Designing an antibody against the sulfur carrier protein ThiS

The starting design is an antibody Fv that sits against ThiS from Lishizhenia, with its heavy-chain CDR3 loop running alongside the target's last strand and C-terminal tail. All structures and binding effects here are model predictions, and none is an experimental finding.

Target: MKVKFNNTEVETSAQTVLAFLAEQGMENKTGIAVALNSSIVSKSNWSTQNIQEQDSIMVITATAGG

Starting design: VH: QVQLVQSGAEVKKPGSSVKVSCKASGGTFSDNAVSWVRQAPGQGLEWMGWIMPKFGVTNYAQKFQGRVIITADESSNTAYMELNSLKSEDTAVYYCAKSELIGTPSGYEYDFLPIDIWGQGTMVTVSS VL: DIVLTQTPLSLPVSLGDQASISCRSSQSLLSSNGNNLLHWYLQKPGQSPKLLIYKASNRFSGVPDRFSGSGSGTDFTLKISRVEAEDLGVYFCSQSYDLERITFGAGTKLELK

Predicted starting complex, target first:
């Protein structure tokens, strides 16, 4: 399926937010938040939250700029 | 230099709603998250939620889920916070505050910087 | 929610004193990227809060070097080497480790004896 990852279209076979993050090497990152479409998905729900064709996934990192 | 200018003080009855505005001036509202934080008289700071106006992404503190609506109008550089079903415990100064969002070189992440600019605050008094 | 416990809640000082304020977190604020996501704000009387220190130890632009932050994980300290009148107010620590539930400490009031 095709999803948007921070405005970039990517192909994925992942069916959940957690599986998608694992494909990106991000499943164990801390200090991040994930938005699915317009809503934050809490970390406890990553493994159960399904993704669909044309969903938008955004990773937001709690860093100080620089 | 960005400044956040909030709407004026309000006096409300219990059970009513309030909508506070927060306009960015002296810069763009783009590439920012806007948080709403309140401070009851003589008390500390309580985070209510944030919005990323460019993306329409919202996030609410669980305490306010179902009572607060945070919106933004990117064309007017204005964010809004609406709090419904007001109680006397909602009497507070309400601040908007911004954080910069910086796209990383990888293009796959946004850095959410610490809150750096605060509005002047809006006093909301809820009394019968 | 991540709880931030500040001590003391009130800190009476004389001008020129050294001041030290503690913030302790209910869980580690050290991210997988190696950042301590703990920040300090100063709210002067009648004013909005202003960012003072970010990522535990980095002074924000325009902040005098008499302010310093230290600590890692769960224990953080803000120090003022010589208190000036403009430093009086309430100091808050805040964490952004959990962007879904940003929290603040209760505040430490720095006031004249």
């Amino acid at each position: 399926m095709k999803v948007k990852f921070n405005n970039t279209e990517v192909e994925t076979s992942a069916q959940t937010v957690l599986a998608f993050l694992a494909e990106q090497g991000m499943e164990n990152k801390t200090g991040i938040a994930v938005a699915l479409n317009s809503s934050i998905v809490s970390k406890s729900n990553w493994s159960t939250q399904n993704i669909q064709e044309q969903d938008s996934i955004m990773v937001i990192t709690a860093t100080a700029g620089g | 230099q960005v400044q956040l200018v909030q709407s004026g003080a309000e006096v409300k009855k219990p059970g009513s709603s309030v909508k506070v505005s927060c306009k960015a001036s002296g810069g763009t509202f783009s590439d920012n998250a806007v948080s709403w934080v309140r401070q009851a008289p003589g008390q500390g700071l309580e985070w209510m939620g944030w919005i990323m106006p460019k993306f329409g992404v919202t996030n609410y503190a669980q305490k306010f889920q179902g009572r607060v609506i945070i919106t933004a109008d990117e064309s007017s550089n204005t964010a809004y916070m609406e709090l419904n079903s007001l109680k006397s415990e909602d009497t507070a100064v309400y601040y908007c505050a911004k954080s910069e969002l910086i796209g990383t070189p990888s293009g796959y992440e946004y850095d959410f910087l610490p809150i750096d600019i605060w509005g002047q605050g809006t006093m909301v008094t809820v009394s019968s | 929610d991540i709880v931030l416990t500040q001590t003391p809640l009130s800190l009476p000082v004389s001008l020129g004193d050294q001041a030290s304020i503690s913030c302790r977190s209910s869980q580690s604020l050290l991210s997988s990227n190696g950042n301590n996501l703990l920040h300090w704000y100063l709210q002067k009387p009648g004013q909005s809060p202003k960012l003072l220190i970010y990522k535990a130890s980095n002074r924000f632009s325009g902040v005098p070097d008499r302010f310093s932050g230290s600590g890692s994980g769960t224990d953080f300290t803000l120090k003022i080497s010589r208190v000036e009148a403009e430093d009086l107010g309430v100091y808050f620590c805040s964490q952004s480790y959990d962007l879904e539930r940003i929290t603040f400490g209760a505040g430490t009031k720095l006031e004249l004896k």

H: and L: mark the antibody's heavy and light chains, and residues without a prefix belong to the target. Numbering is sequential along each chain and follows no antibody scheme.

In heavy CDR3, H:Y110 and H:F112 form backbone hydrogen bonds along the stretch from V59 to T63, while H:E109 makes a salt bridge with K29. H:W50, H:M52 and H:F55 cover the hydrophobic I40, M58 and I60. The light chain meets T30, A33, S42 and the tail. Each candidate is built from the parent, the best design so far, and compared with it.

Is H:N59→K + H:E109→G + L:S31→T predicted to be favourable or unfavourable for binding?

Result: Unfavourable, so the parent stays. Glycine at H:109 gives up the salt bridge to K29, the hydrogen bond to T61 and the contact with M26. H:K59 still meets I40 and L:T31 gains T63, but the pose shifts and hydrogen bonds to S38 and T30 disappear. Losing the glutamate is a plausible cause, though it is not tested alone.

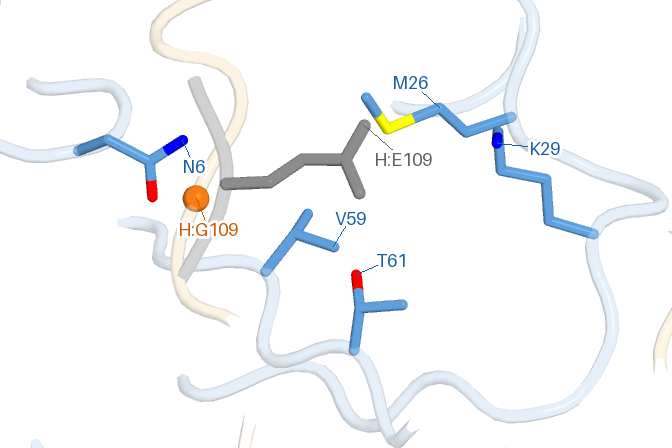
H:E109→G near M26, K29 and T61, with the old side chain in gray, the new one in orange and target residues in blue. The close-ups each come from a single predicted structure, whose polar contacts are dashed; only those that persist from model to model count as bonds in the text.

Will the target be bound less tightly after H:Y110→K?

Result: No, about equally tightly in the prediction, and the change is not kept. Lysine loses the tyrosine's contact with N6 but retains M58 and the backbone bonds to V59 and T61. This suggests that the main chain matters more here than the ring.

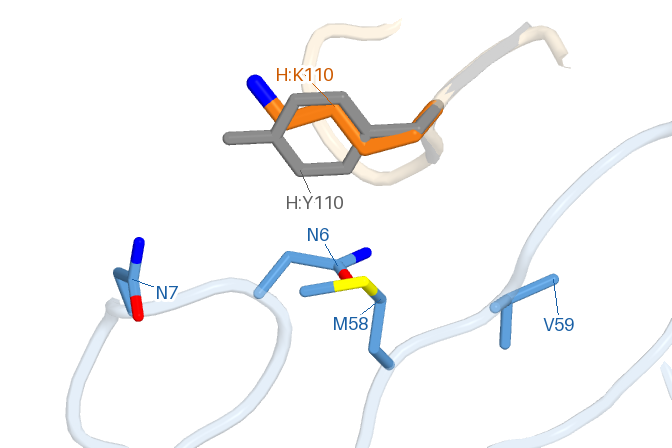
H:Y110→K beside N6, M58 and V59.

Where does the L:E100→Y variant land relative to the parent?

Result: Above it in predicted binding, and it becomes the parent. The glutamate in light CDR3 touched I40 and hydrogen-bonded to S42. Tyrosine lies against A33, I40, V41 and S42 and bonds to the backbone of V34 and V41. A ring with a polar tip seems to suit this patch, covering nonpolar surface while satisfying exposed main-chain groups. Nearby, H:F55 replaces H:T58 in bonding to S38.

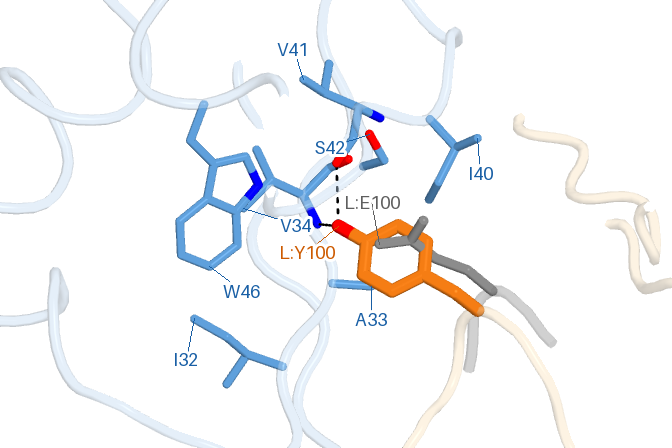
L:E100→Y among A33, V34, I40, V41 and S42.

Could H:E100→D + H:I102→K + H:G103→P cost the binder some of its grip?

Result: No, the modelled grip tightens, and all three changes are carried forward. None of these heavy CDR3 positions holds a steady contact with the target before or after, so contacts do not explain the gain. Proline in place of glycine may restrict the loop's shape, but that is conjecture.

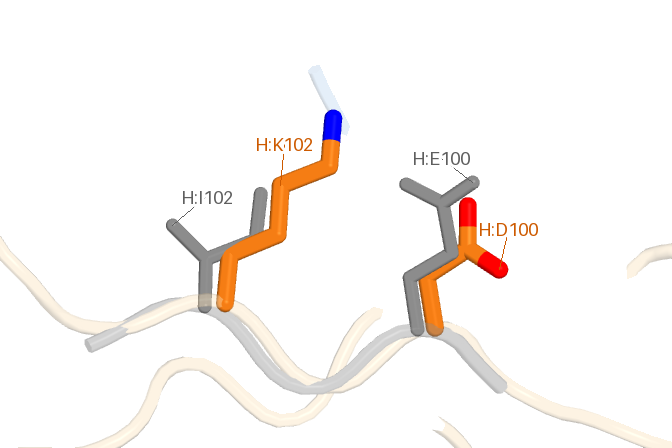
H:E100→D and H:I102→K, with no target residue close enough to be drawn.

Is H:G56→I + H:L113→V + H:P114→Y expected to be favourable or unfavourable for binding?

Result: Unfavourable, and the parent stands. H:I56 only grazes S38, as the glycine did. H:113 and H:114 trade faint contacts with T63 for contacts with A64, firm for the valine and faint for the tyrosine. These small differences leave the decline unexplained.

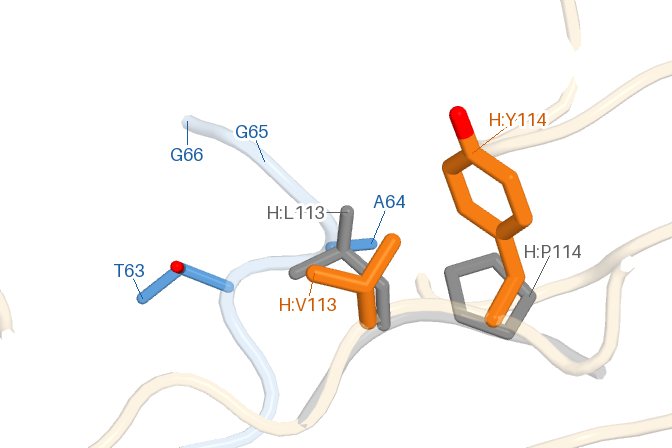
H:L113→V and H:P114→Y beside the tail from T63 to G66.

Will the target be held less tightly after H:V57→A + H:F112→I + L:Y97→P?

Result: Yes, far less tightly by prediction, so the candidate is dropped. In the parent, H:V57 rests against A35 and S38, H:F112 covers I60 and L:Y97 meets T30. The candidate has no reliable placement from which to read new contacts. Shrinking side chains in separate loops may remove too much support at once, and proline could also distort light CDR3.

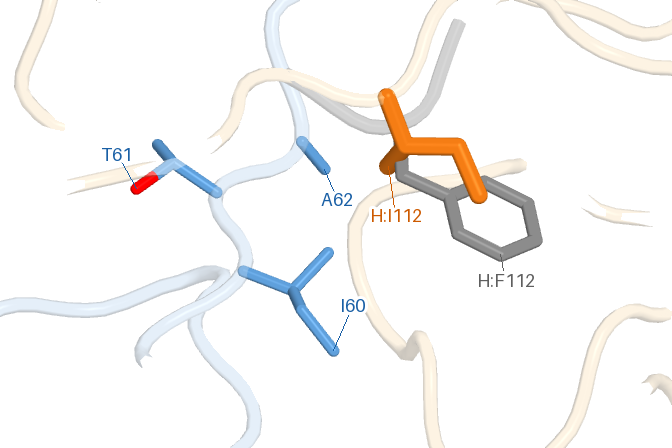
H:F112→I near I60, T61 and A62.

Where does H:Y110→F + L:L30→W + L:S32→R land relative to the parent?

Result: Far below it in predicted binding, and it is set aside. H:F110 keeps the backbone bonds and touches N6 and M58. In light CDR1, L:W30 finds no lasting contact, and L:R32 loses the bond that the serine hydroxyl made to the backbone of T30. Since H:110 tolerated lysine, the bulky light-chain changes are the likelier cause.

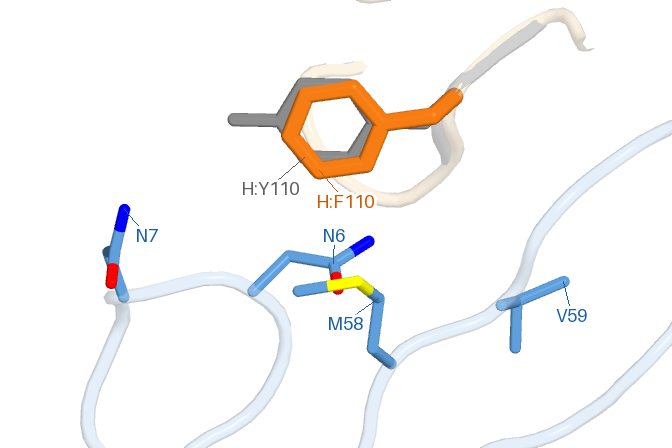
H:Y110→F beside N6, M58 and V59.

Could H:G56→F + H:L113→G + H:P114→L loosen the binder's hold?

Result: No, the computed hold stays about as before, and the parent is retained. H:F56 merely brushes S38, H:G113 skims A64 and G65, and H:L114 settles against A64. Such different side chains with so little net effect suggest that these positions are peripheral in this pose, although their effects could cancel.

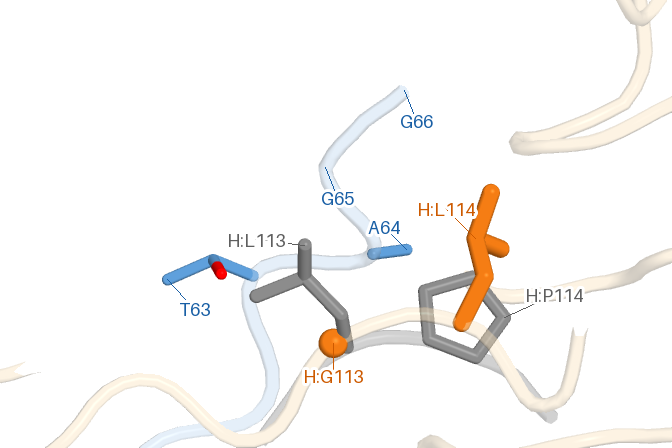
H:P114→L and H:L113→G near T63, A64 and G65.

Is H:T104→I + H:P105→M + H:F112→N predicted to help or hinder binding?

Result: It helps, and this candidate becomes the parent. The pose shifts, bringing in H:104 and H:105, which had no steady contact. H:I104 nestles among M26, K29, V59 and T61, with its backbone bonded to N6 and V59, while H:M105 lies against N6. H:N112 gives up the phenylalanine's contacts with I60 and T61 and bonds through its backbone to T63. H:Y108 leaves F5, and H:E109 leaves M26 and V59.

In effect, an earlier stretch of heavy CDR3 now runs along the target. H:K102 pairs with the backbone of T61, H:P103 touches M58, and H:D100 bonds to the tail's backbone from T63 to G65. Isoleucine plausibly suits the nonpolar surface around M26 and V59, but the gain belongs to the three changes together.

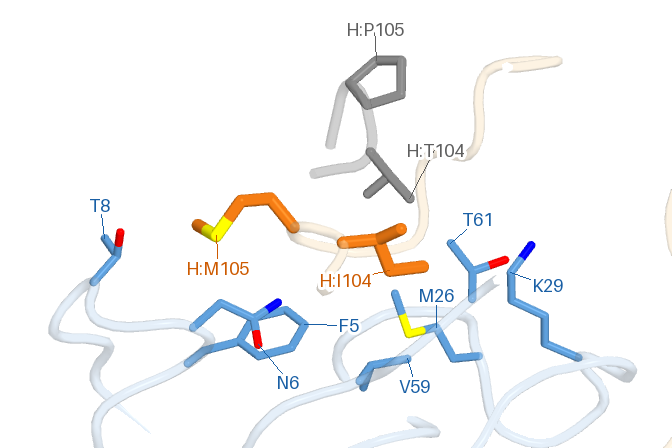
H:T104→I and H:P105→M near N6, M26, K29, V59 and T61, with the old binder laid onto the new pose.

Will the target be bound less tightly after H:D100→L + L:S32→Q + L:L99→T?

Result: Yes, far less tightly in the model, which cannot place this candidate with confidence. The parent remains. Leucine cannot accept the hydrogen bonds that H:D100 takes from the tail, glutamine is longer than the serine bonded to T30, and threonine offers less nonpolar surface than L:L99 did to G31, I32, T61 and A62. Any of these could contribute.

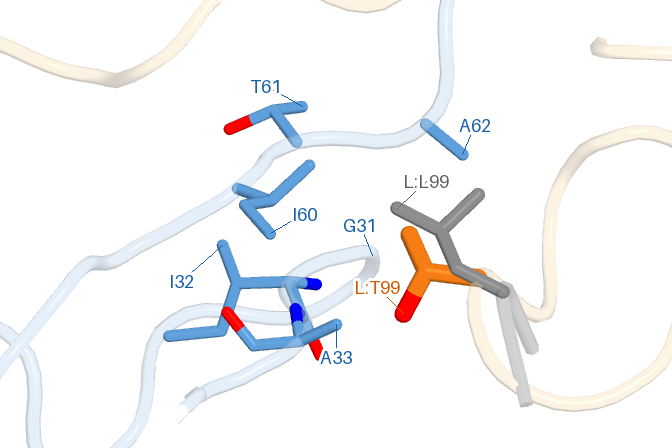
L:L99→T near G31, I32, T61 and A62.

Where does the H:L101→F variant land relative to the parent?

Result: Far below it in predicted binding, so leucine stays. Leucine touches I60, A62 and G65, whereas phenylalanine keeps only A62. The bonds from H:D100 and H:N112 to the T63 region are also disturbed. Both side chains are hydrophobic, so the problem is probably shape, with a broad, rigid ring fitting poorly between strand and tail.

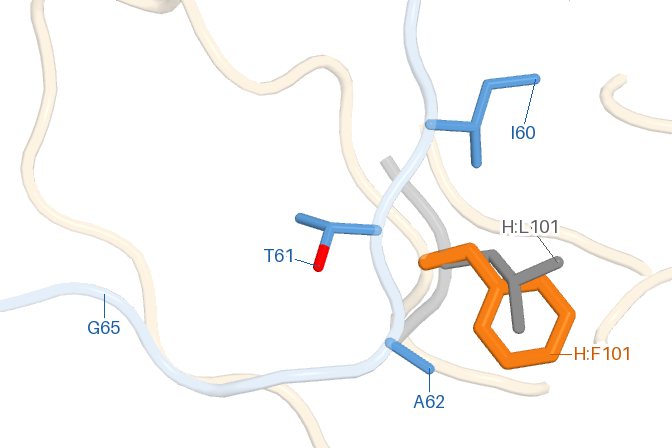
H:L101→F beside I60, A62 and G65.

Could L:K55→V cost the binder some of its grip?

Result: Yes, the predicted grip loosens greatly, and the change is discarded. The lysine in light CDR2 lies against T63, while the shorter valine only brushes A64. H:D100 also loses its packing against T63 and A64 and its bond to G65. The lysine may help hold the tail where the heavy chain can engage it.

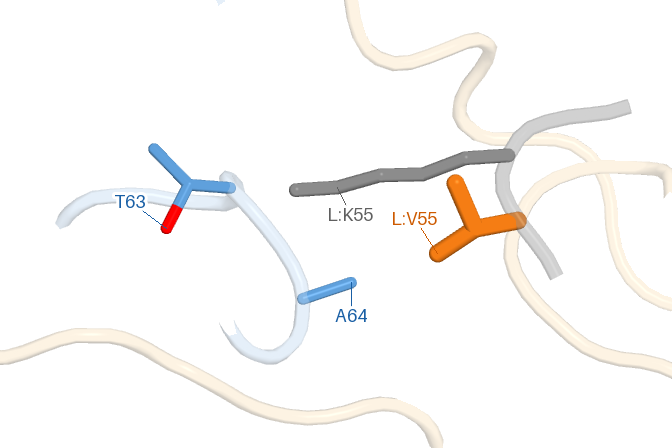
L:K55→V near T63 and A64.

Is H:M105→P + H:S106→P + H:L113→P expected to be favourable or unfavourable for binding?

Result: Unfavourable, and the parent is unchanged. H:P106 gains contact with F5, but H:P105 only skims N6, which the methionine met firmly, and H:P113 stays marginal. H:D100 loses its side-chain bonds to T63 and G65. Prolines restrict backbone geometry, so they may pull the loop away from its best fit to the tail.

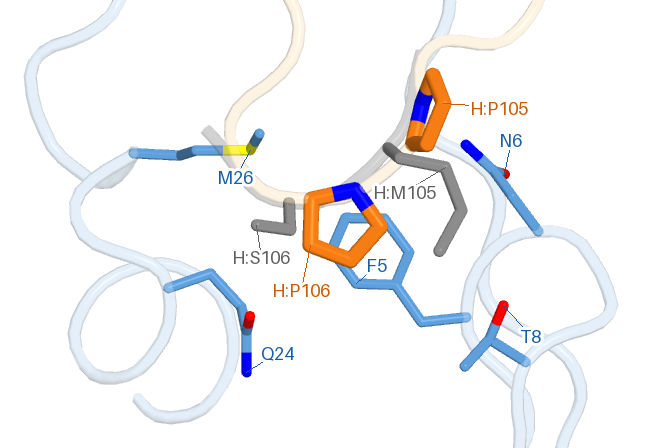
H:S106→P and H:M105→P near F5, N6, Q24 and M26.

Will the target be held less tightly after H:S99→R?

Result: Yes, the modelled binding is far weaker, and serine is kept. Its small hydroxyl bonds to the backbone of G65. Arginine lies against A62 instead, and the H:D100 side chain loses its bond to T63. The disturbance reaches heavy CDR2, where H:F55 and H:V57 let go of S38. There seems to be too little room here for a long, charged side chain.

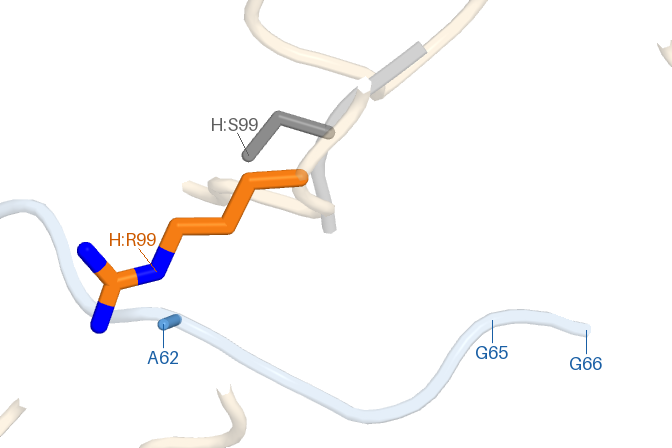
H:S99→R near A62, G65 and G66.

Where does H:L113→I + L:K55→R + L:Y100→F land relative to the parent?

Result: Far below it by prediction, with no dependable pose, and it is not kept. The changes look conservative, and H:L113 hardly meets T63. However, phenylalanine lacks the hydroxyl of L:Y100, which in this parent bonds to V34, V41 and W46, and arginine puts a broader head on the side chain that supports T63. Either light-chain change could be responsible.

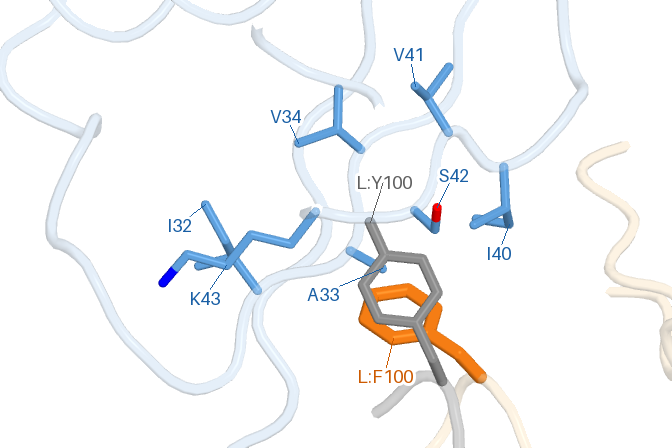
L:Y100→F among A33, V34, I40, V41 and S42.

Could L:S96→M weaken the binder's grip?

Result: Yes, the expected grip weakens, so the parent stays. The serine in light CDR3 sits lightly against G31 and the tail from T63 to G65, while methionine retains only a faint touch on G31. H:D100 rearranges, losing its packing against T63 and A64. The larger side chain probably crowds the space that the tail occupies.

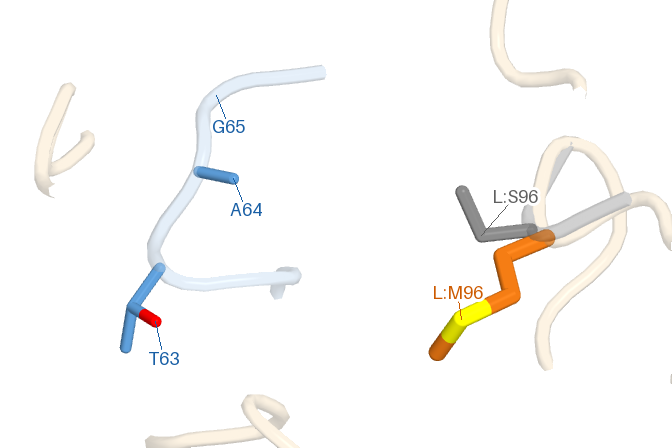
L:S96→M beside T63, A64 and G65.

Is H:Y108→D + L:S31→D + L:S96→Y predicted to be favourable or unfavourable for binding?

Result: Strongly unfavourable, and it is dropped. H:108 has no steady contact either way, and L:31 still only grazes T30. L:Y96 presses on A62, while H:L101 loses I60 and both H:N112 and H:P114 lose T63. This fits the crowding suggested by methionine at L:96, though the added negative charges may contribute.

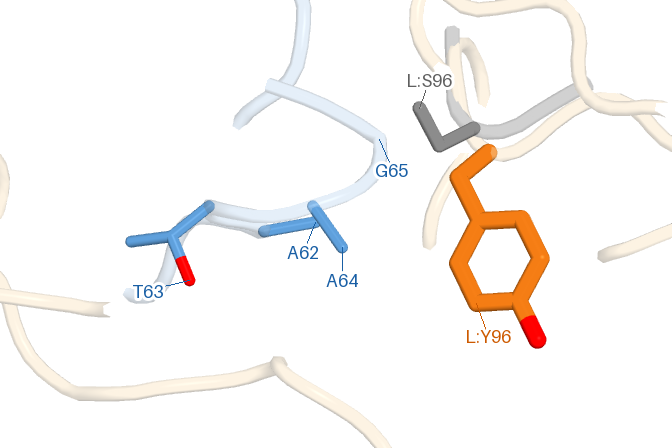
L:S96→Y near A62, T63, A64 and G65.

Will the target be bound less tightly after L:Y100→W?

Result: Yes, far less tightly in the prediction, and tyrosine stays. The candidate cannot be placed reliably, so its contacts are unknown. Tryptophan is wider and lacks the hydroxyl that reaches V34, V41 and W46. Taken with the glutamate and phenylalanine variants, this suggests that the site favours tyrosine's particular combination of ring and polar tip.

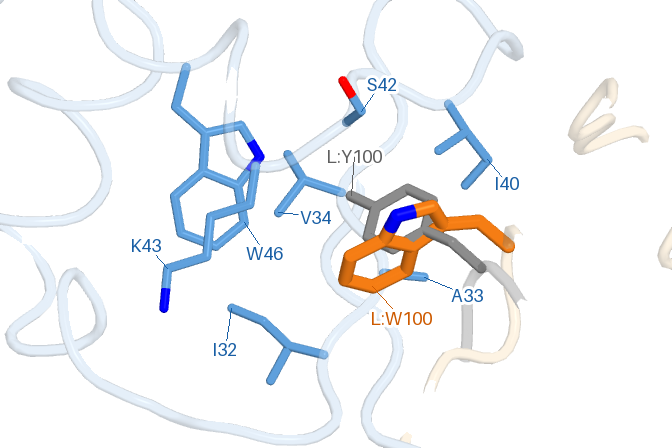
L:Y100→W among A33, V34, I40, S42 and W46.

The best design overall carries L:E100→Y + H:E100→D + H:I102→K + H:G103→P + H:T104→I + H:P105→M + H:F112→N. It is predicted to bind far better than the starting design, and its interface is modelled with confidence.

Final design: VH: QVQLVQSGAEVKKPGSSVKVSCKASGGTFSDNAVSWVRQAPGQGLEWMGWIMPKFGVTNYAQKFQGRVIITADESSNTAYMELNSLKSEDTAVYYCAKSDLKPIMSGYEYDNLPIDIWGQGTMVTVSS VL: DIVLTQTPLSLPVSLGDQASISCRSSQSLLSSNGNNLLHWYLQKPGQSPKLLIYKASNRFSGVPDRFSGSGSGTDFTLKISRVEAEDLGVYFCSQSYDLYRITFGAGTKLELK

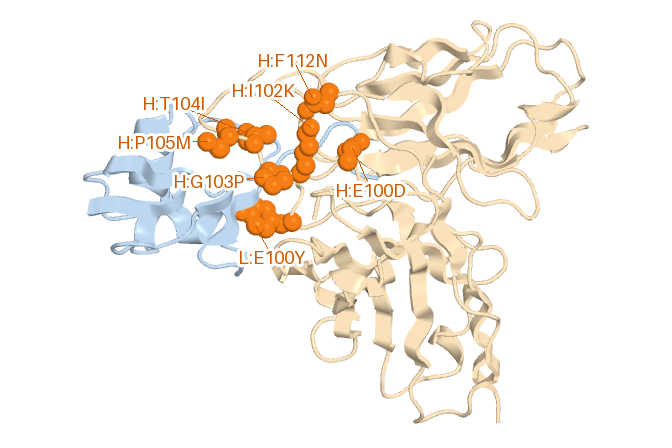
The whole final complex, with the target in pale blue, the binder in pale orange and side chains that differ from the start as orange spheres.

The predictions favour a binder that follows the target's last strand and cradles its tail. Along the strand, H:K102 and H:I104 supply backbone pairing, with aliphatic side chains at H:104 against M26 and V59, and at H:101 and L:99 around A62. The tail's exposed backbone suits short polar partners, namely H:S99 and H:D100, while L:K55 supports T63 and L:96 is best left small. The patch around A33, V34, I40 and V41 favours tyrosine at L:100. Hydrophobic heavy CDR2 residues covering I40, M58 and I60, the serine at L:32 and the H:E109 salt bridge persist from the start, though none is tested alone.

The predictions argue against added bulk at H:99, H:101 and L:96, against valine at L:55 and against tryptophan at L:100. They also advise caution with extra prolines in heavy CDR3 and with removing the hydroxyl of L:Y100, although those changes appear only in combination with others.